Q: The target is a DUF7674 family protein from Enterobacterales, possibly just one domain of it, and the binder is a nanobody.

Target sequence: MKNSTTNYIRVFTEKSEYIKNAVNICLEYWSPEEAPLILLFASIGKALANQFDELSDTERELLFQHVEDGMLSNDDDLATAVATGLVESIVNASNGNDELWRRIEKKLGSESQKHAIAWRNFGQ

Starting nanobody: QVQLVESGGGLVQPGGSLRLSCAASGITLSDYNAGWYRQAPGKQRELVARSYTDGSTDYADSVKGRFTISRDNDKSTVYLQMNSLKPEDTAVYYCNIYRVDWEVIRIISSWGQGTQVTVSS

Folding the sequences together gives this model.
Amino acid sequence: MKNSTTNYIRVFTEKSEYIKNAVNICLEYWSPEEAPLILLFASIGKALANQFDELSDTERELLFQHVEDGMLSNDDDLATAVATGLVESIVNASNGNDELWRRIEKKLGSESQKHAIAWRNFGQ
Amino acid sequence: QVQLVESGGGLVQPGGSLRLSCAASGITLSDYNAGWYRQAPGKQRELVARSYTDGSTDYADSVKGRFTISRDNDKSTVYLQMNSLKPEDTAVYYCNIYRVDWEVIRIISSWGQGTQVTVSS
């Protein structure tokens, strides 16, 4: 795993115990093998969506800005993992719950929202 | 350096008991999850028991009710109490410790060299 990707994930784990626990579970499930990067990012996105209402407003702002920062990364591999792993899993976890999706959509940054809406429309 | 040394293995008759010990040096054991694994000849290594830092435990179905994992963090030692031993429990038993390294987002683990348990009449 590149240092830039490691640093990106670490910021999530420092800002949210929910996300730290999701990362822990994913790492333990794959141990002793490395967790696939896309699945690790999917675990983060799922945790964000599933715990959305348990997060404070401050946590939501910081975490969703961090998602947008990943979408805007100059590291193409990182930006791809955020888009296809993290953002798509947010959408998938909100499927069947339009009220949750509406609240999440309002917190997504511009690039995150564009990708999430496209993904959601594709899956319908 | 992290070192794990297993002891307490040996030859025992079916229905007997053994207590395995794993002395861990170079670590603060309370920061680590710990486990016992076993490997019989020609088979893959399999999980036997796990002790988590939160005090919870997990066991393979084949040993539930017969084996008990425990730890003494002050003595830096992990134990496996094995009761009602059967010939199919014959294997090399390995101690394992692991934790997440949050600086690199990876599992860090260490293994002992193993101790032989043989259950035979």
């Amino acid at each position: 795993m590149k240092n830039s990707t490691t640093n990106y994930i670490r910021v999530f784990t420092e800002k949210s115990e929910y996300i730290k626990n999701a990362v822990n579970i994913c790492l333990e499930y794959w141990s002793p093998e490395e967790a696939p990067l896309i699945l690790l990012f999917a675990s983060i996105g799922k945790a964000l969506a599933n715990q959305f209402d348990e997060l404070s407003d401050t946590e939501r702002e910081l975490l969703f800005q961090h998602v947008e920062d990943g979408m805007l990364s100059n590291d193409d591999d990182l930006a791809t993992a955020v888009a296809t792993g993290l953002v798509e899993s947010i959408v998938n976890a909100s499927n069947g719950n339009d009220e949750l999706w509406r609240r999440i959509e309002k917190k997504l940054g511009s690039e995150s929202q564009k990708h999430a809406i496209a993904w959601r429309n594709f899956g319908q | 350096q992290v070192q794990l040394v297993e002891s307490g293995g040996g030859l025992v008759q079916p229905g007997g008991s053994l207590r395995l010990s794993c002395a861990a040096s170079g670590i603060t054991l309370s920061d680590y999850n710990a486990g016992w694994y076993r490997q019989a000849p020609g088979k893959q290594r399999e999980l036997v028991a796990r002790s988590y830092t939160d005090g919870s435990t997990d066991y393979a179905d084949s040993v539930k009710g017969r084996f008990t994992i425990s730890r003494d963090n002050d003595k830096s030692t992990v134990y496996l109490q094995m009761n009602s031993l059967k010939p199919e429990d014959t294997a090399v038993y390995y101690c394992n410790i692991y934790r997440v390294d949050w600086e690199v987002i990876r599992i860090i683990s260490s293994w002992g060299q193993g101790t032989q348990v043989t259950v035979s009449s």

How does the starting design sit?

A: It leans on CDR3. With each chain numbered sequentially, not by an antibody scheme, the binder's Trp102 lies against the target's helical residues Thr13, Lys20, Val23 and Asn24. Ile105 meets the target's Ile9 and Arg10, Val100 its Leu27, Tyr98 its Glu28, and Ile107 its Leu27 and Ser31. The backbone of the binder's Glu103 hydrogen-bonds to target Arg10, and Arg106 forms a salt bridge with target Glu34. All structures here are computed, and every verdict on binding comes from a predicted score for the interface, not a measurement.

Q: What happens on mutating tyrosine 52 to lysine, in CDR2?

A: Predicted affinity rises. The tyrosine only grazes the target's Glu28, whereas lysine forms a salt bridge with it. A flexible, positively charged side chain suits this acidic spot, which probably explains the gain. This mutant becomes the reference, the best design so far, on which further mutants are built.

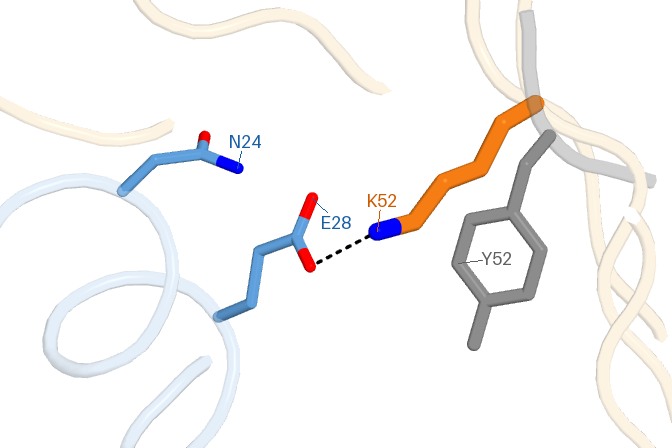
Tyrosine 52 to lysine near target Asn24 and Glu28, with the old side chain gray, the new one orange and target residues blue. These views use one predicted model apiece and draw its polar contacts as dashes; the discussion ignores those that don't recur across predictions.

Q: What about lysine 52 back to tyrosine, together with tyrosine 98 to tryptophan in CDR3?

A: The pair is inferior by the score. The salt bridge to target Glu28 disappears, and tryptophan only brushes that glutamate, where Tyr98 both packs and hydrogen-bonds. The binder's Ile107 gains contact with Glu28. Undoing the lysine is already a predicted cost, so the tryptophan's share is unclear. The reference stays.

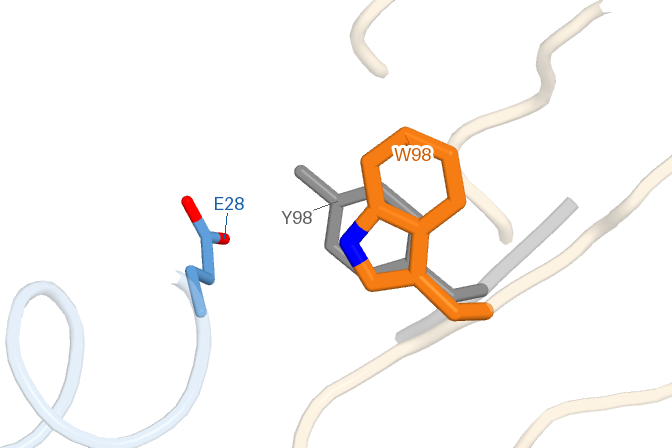
Tyrosine 98 to tryptophan, shown with target Glu28.

Q: And isoleucine 105 to glutamate, in CDR3?

A: Predicted binding is greatly reduced. In the reference, Ile105 rests against the target's Met1, Ile9 and Arg10. The mutant cannot be placed reliably, so it offers no new contacts to interpret. One possibility is that a charge is costly on this partly greasy surface, even with an arginine nearby.

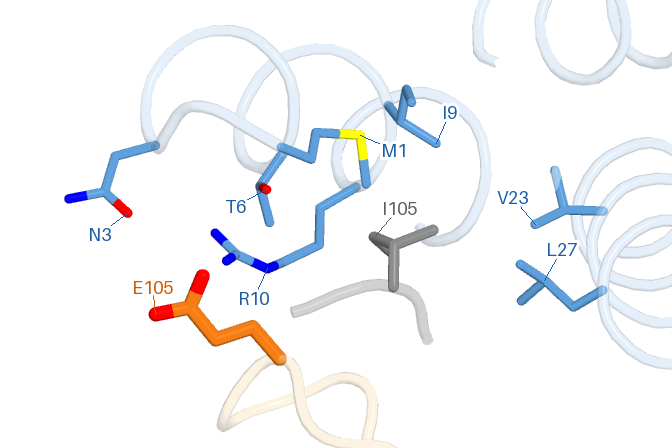
Isoleucine 105 to glutamate, laid onto the reference pose, with target residues including Met1, Ile9 and Arg10.

Q: How does isoleucine 105 to tyrosine fare?

A: It is strongly disfavored by the calculation. Again no trustworthy pose emerges to replace the isoleucine's fit against target Met1, Ile9 and Arg10. A large, rigid ring may need more room than this site offers. Ile105 is kept.

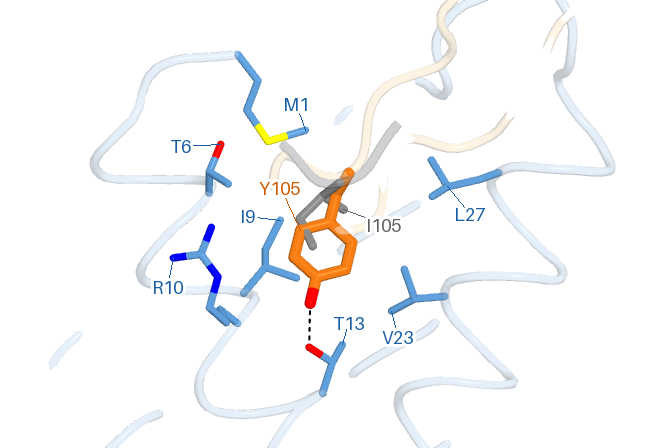
Isoleucine 105 to tyrosine, among target residues including Met1, Ile9, Arg10 and Thr13.

Q: What of tyrosine 98 to asparagine with valine 104 to tyrosine, both in CDR3?

A: Together they are predicted to boost binding. Asn98 gives up the tyrosine's hydrogen bond and packing with target Glu28 and lightly touches Ser31 and Pro32 instead. Position 104 skims the target's Met1 and Thr6 both before and after. The binder's framework Tyr37 now packs against target Pro32, while Lys52 loses its salt bridge. A smaller residue at 98 may let the framework approach the proline, but neither mutation can be credited alone. Both enter the reference.

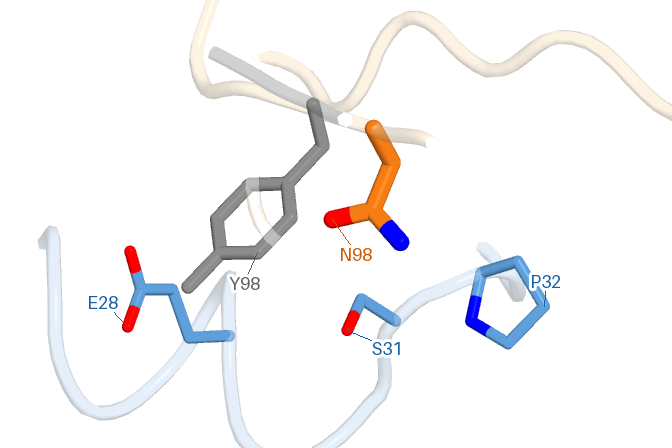
Tyrosine 98 to asparagine, with target Glu28, Ser31 and Pro32.

Q: What does asparagine 33 to histidine do in CDR1?

A: Predicted binding is essentially unchanged. Asn33 hydrogen-bonds to target Glu28, and histidine keeps that bond while adding some packing. Either side chain can donate to a carboxylate, and the extra contact seems to add little. Asn33 stays.

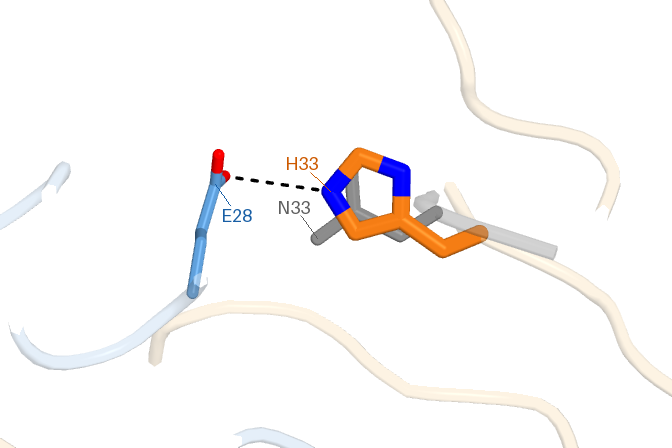
Asparagine 33 to histidine, beside target Glu28.

Q: And isoleucine 105 to glutamine?

A: It comes out about level by the score, though the pose shifts. Glutamine leaves the target's Met1, Ile9 and Arg10, hydrogen-bonds to Thr13, and lies against Thr13, Lys20 and Val23. The binder's Trp102 loses those same partners, while Asn98 gains packing with target Ser31 and Pro32, and Val100 with Glu28. Gains and losses appear to cancel. Position 105 thus tolerates a neutral, flexible polar residue in a different arrangement, but the reference keeps isoleucine.

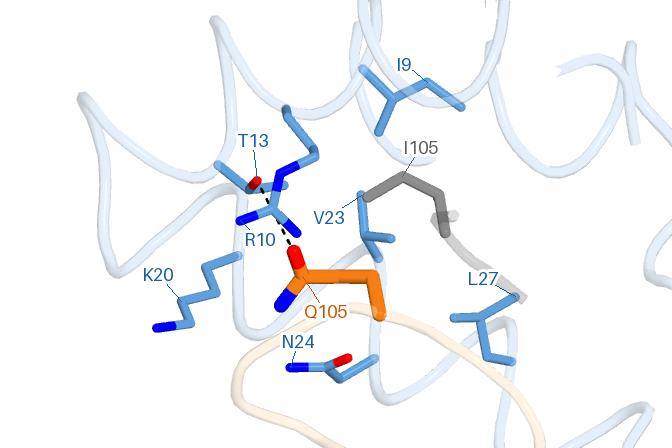
Isoleucine 105 to glutamine, with target residues including Ile9, Arg10, Thr13, Lys20 and Val23.

Q: What follows from valine 100 to isoleucine, in CDR3?

A: Predicted binding is improved. Valine packs only against the target's Leu27, while isoleucine also reaches Asn24 and Glu28. These residues share one face of a helix, and the extra carbon probably covers it more fully while keeping valine's branched, hydrophobic character. Ile100 joins the reference.

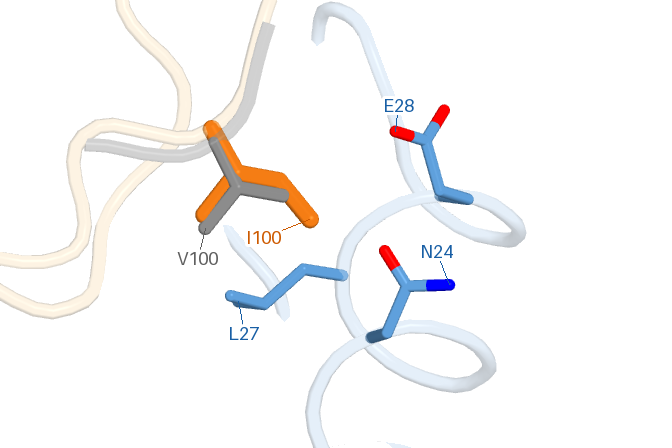
Valine 100 to isoleucine, against target Asn24, Leu27 and Glu28.

Q: What about tryptophan 102 to alanine plus serine 109 to alanine, both in CDR3?

A: Predicted affinity falls sharply. The tryptophan spans target Thr13, Lys20, Val23 and Asn24, but alanine only just reaches Lys20 and Asn24. Position 109 stays at the edge of target Pro32. The binder's Ile100 loses target Asn24 and Ile107 loses Leu27, although Asn98 gains a hydrogen bond to Ser31 and Ile105 picks up Thr6 and Val23. Removing the broad ring is the likely cause, but the pairing leaves that unproven. Neither mutation is kept.

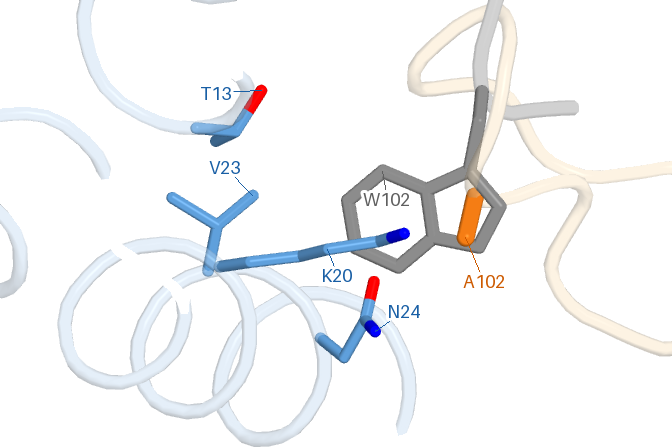
Tryptophan 102 to alanine, with target Thr13, Lys20, Val23 and Asn24.

Q: How does arginine 50 to tryptophan, in CDR2, compare?

A: It is far inferior by the score. Arg50 hydrogen-bonds to the backbone of the target's Ser31, a loop residue that tryptophan merely grazes. The binder's Asn98 gains a bond to Ser31, but Asn33 loses its bond to target Glu28, and Tyr37 and Asn96 both come off Pro32. The stiff ring seems to remove a polar anchor and disturb its neighbors too. Arg50 remains.

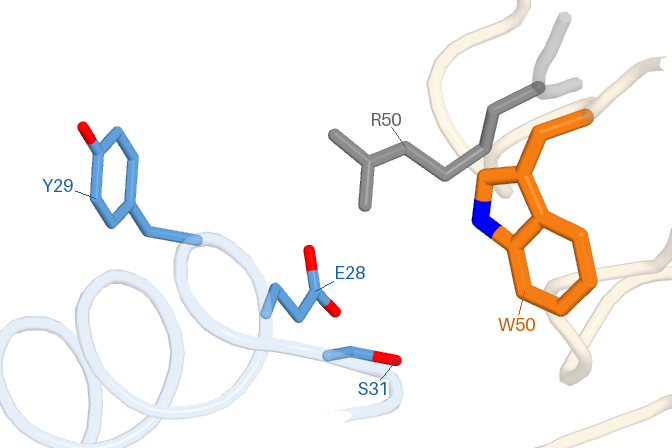
Arginine 50 to tryptophan, near target Glu28, Tyr29 and Ser31.

Q: And tyrosine 104 to phenylalanine with serine 109 to leucine?

A: This combination is disfavored by the calculation. Phenylalanine, like tyrosine, has only slight contact with target Met1 and Thr6. Leucine packs against target Pro32 where serine hardly reaches, yet the binder's Asn96 loses that proline, Arg50 loses its bond to Ser31, and Ile100 loses Glu28. Leucine may crowd the loop, though an effect of the missing hydroxyl at 104 cannot be excluded. The reference stands.

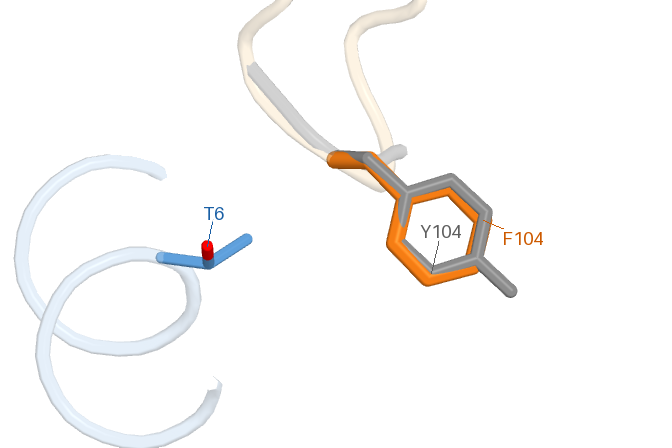
Tyrosine 104 to phenylalanine, shown with target Thr6.

Q: What comes of glutamate 103 to tyrosine, in CDR3?

A: Predicted affinity holds about steady. The hydrogen bond to target Arg10 uses the binder's backbone, so it survives the swap. The ring adds packing against that arginine without a clear predicted benefit, and Glu103 is retained.

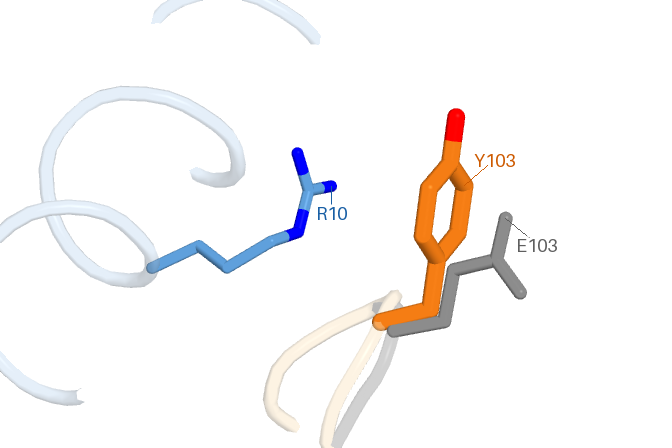
Glutamate 103 to tyrosine, next to target Arg10.

Q: What about asparagine 98 to serine?

A: This mutation is predicted to diminish binding. Asparagine only lightly touches target Ser31 and Pro32, whereas serine makes a hydrogen bond to Ser31. The contacts do not explain the drop, and a new hydrogen bond evidently guarantees nothing. Asn98 stays.

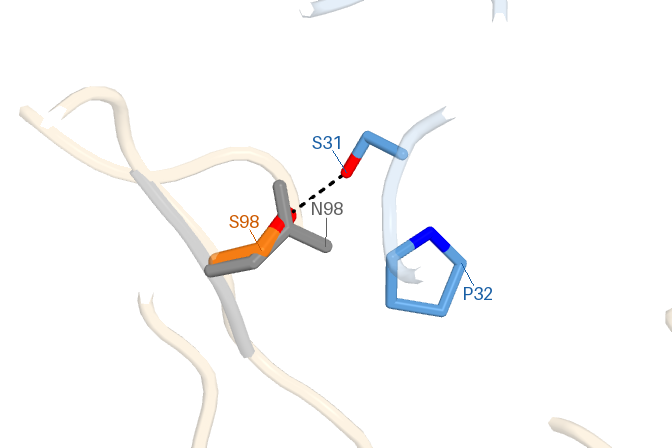
Asparagine 98 to serine, with target Ser31 and Pro32.

Q: And glutamate 103 to tryptophan?

A: The calculation rates it about equal to the reference. As with tyrosine, the backbone bond to target Arg10 persists and the ring rests against the arginine. With an acid and two aromatics faring alike, the backbone appears to matter more than the side chain here. The mutation is not adopted.

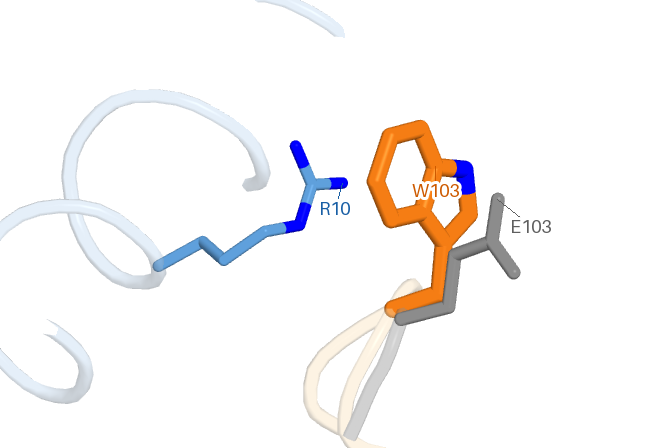
Glutamate 103 to tryptophan, beside target Arg10.

Q: What does arginine 50 to leucine do?

A: Predicted binding is reduced. Leucine has no hydrogen-bonding group on its side chain, so the link to the backbone of target Ser31 goes, and no lasting contact replaces it. The binder's Asn96 also loses target Pro32. Both replacements at 50 lose this bond, suggesting that arginine's reach and polar tip matter. The reference keeps it.

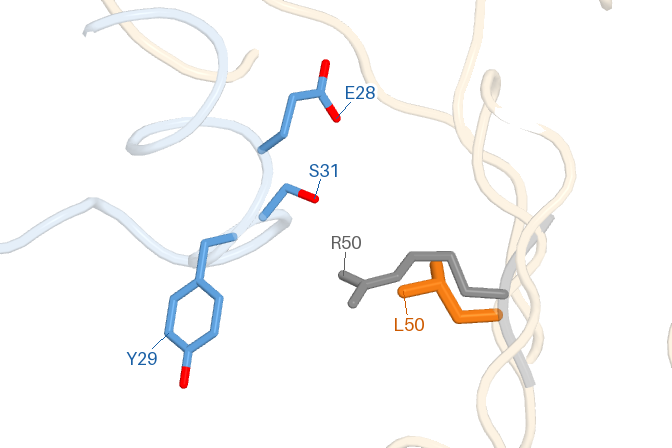
Arginine 50 to leucine, with target Glu28, Tyr29 and Ser31.

Q: And asparagine 96 to aspartate, in CDR3?

A: It is predicted to diminish binding greatly. Asn96 packs against target Pro32, while aspartate holds no stable contact with the target. The binder's Arg50 loses its bond to target Ser31, Ile100 loses Glu28, and Ile107 loses Pro32. Since the two side chains are nearly the same shape, charge is the likely culprit, placed beside a nonpolar proline in an already acidic stretch of the target. Asn96 is kept.

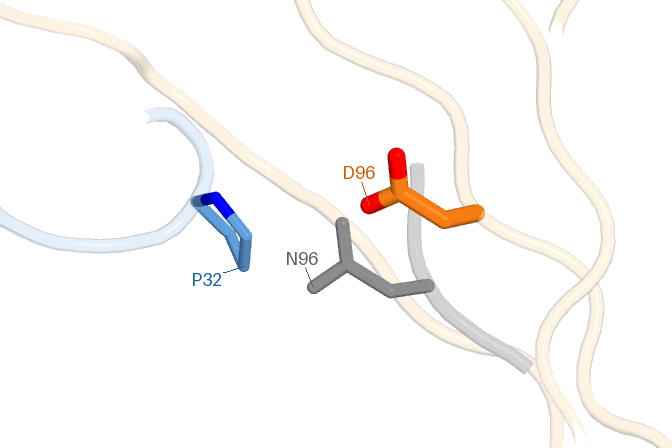
Asparagine 96 to aspartate, shown with target Pro32.

Q: Which design is best overall?

A: It is the reference carrying tyrosine 52 to lysine, tyrosine 98 to asparagine, valine 100 to isoleucine and valine 104 to tyrosine. It is far superior to the start by the score, though its predicted interface is only moderately confident.

Final nanobody: QVQLVESGGGLVQPGGSLRLSCAASGITLSDYNAGWYRQAPGKQRELVARSKTDGSTDYADSVKGRFTISRDNDKSTVYLQMNSLKPEDTAVYYCNINRIDWEYIRIISSWGQGTQVTVSS

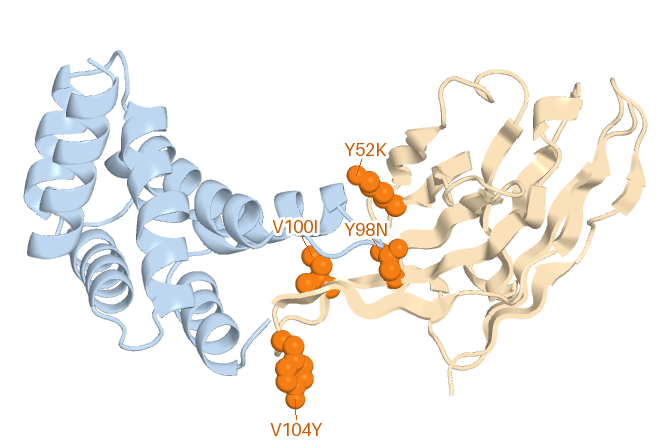
The whole final complex, with the target pale blue, the binder pale orange and the side chains that differ from the start as orange spheres.

Q: What does this target want from a binder?

A: The predictions favor hydrophobic CDR3 side chains fitted to its helices. These are isoleucine at 100 across target Asn24, Leu27 and Glu28, isoleucine at 105 against Met1, Ile9 and Arg10, and probably a broad ring at 102 over Thr13, Lys20, Val23 and Asn24. Glutamine is tolerated at 105 with a shifted pose, and position 103, which bonds through its backbone, accepts an acid or an aromatic.

At the target's loop, they favor the binder's Arg50 reaching the Ser31 backbone and a neutral Asn96 against Pro32, which Tyr37, Ile107 and Trp111 also contact. Target Glu28 takes a hydrogen bond from asparagine or histidine at 33. Lys52 helps early in the predictions, although its salt bridge is absent from the final model, and Asn98 and Tyr104 are favored as a pair.

The calculation argues against glutamate or tyrosine at 105, aspartate at 96, serine at 98, and tryptophan or leucine at 50. Alanine at 102 and leucine at 109 are also suspect, though each appears only alongside another mutation.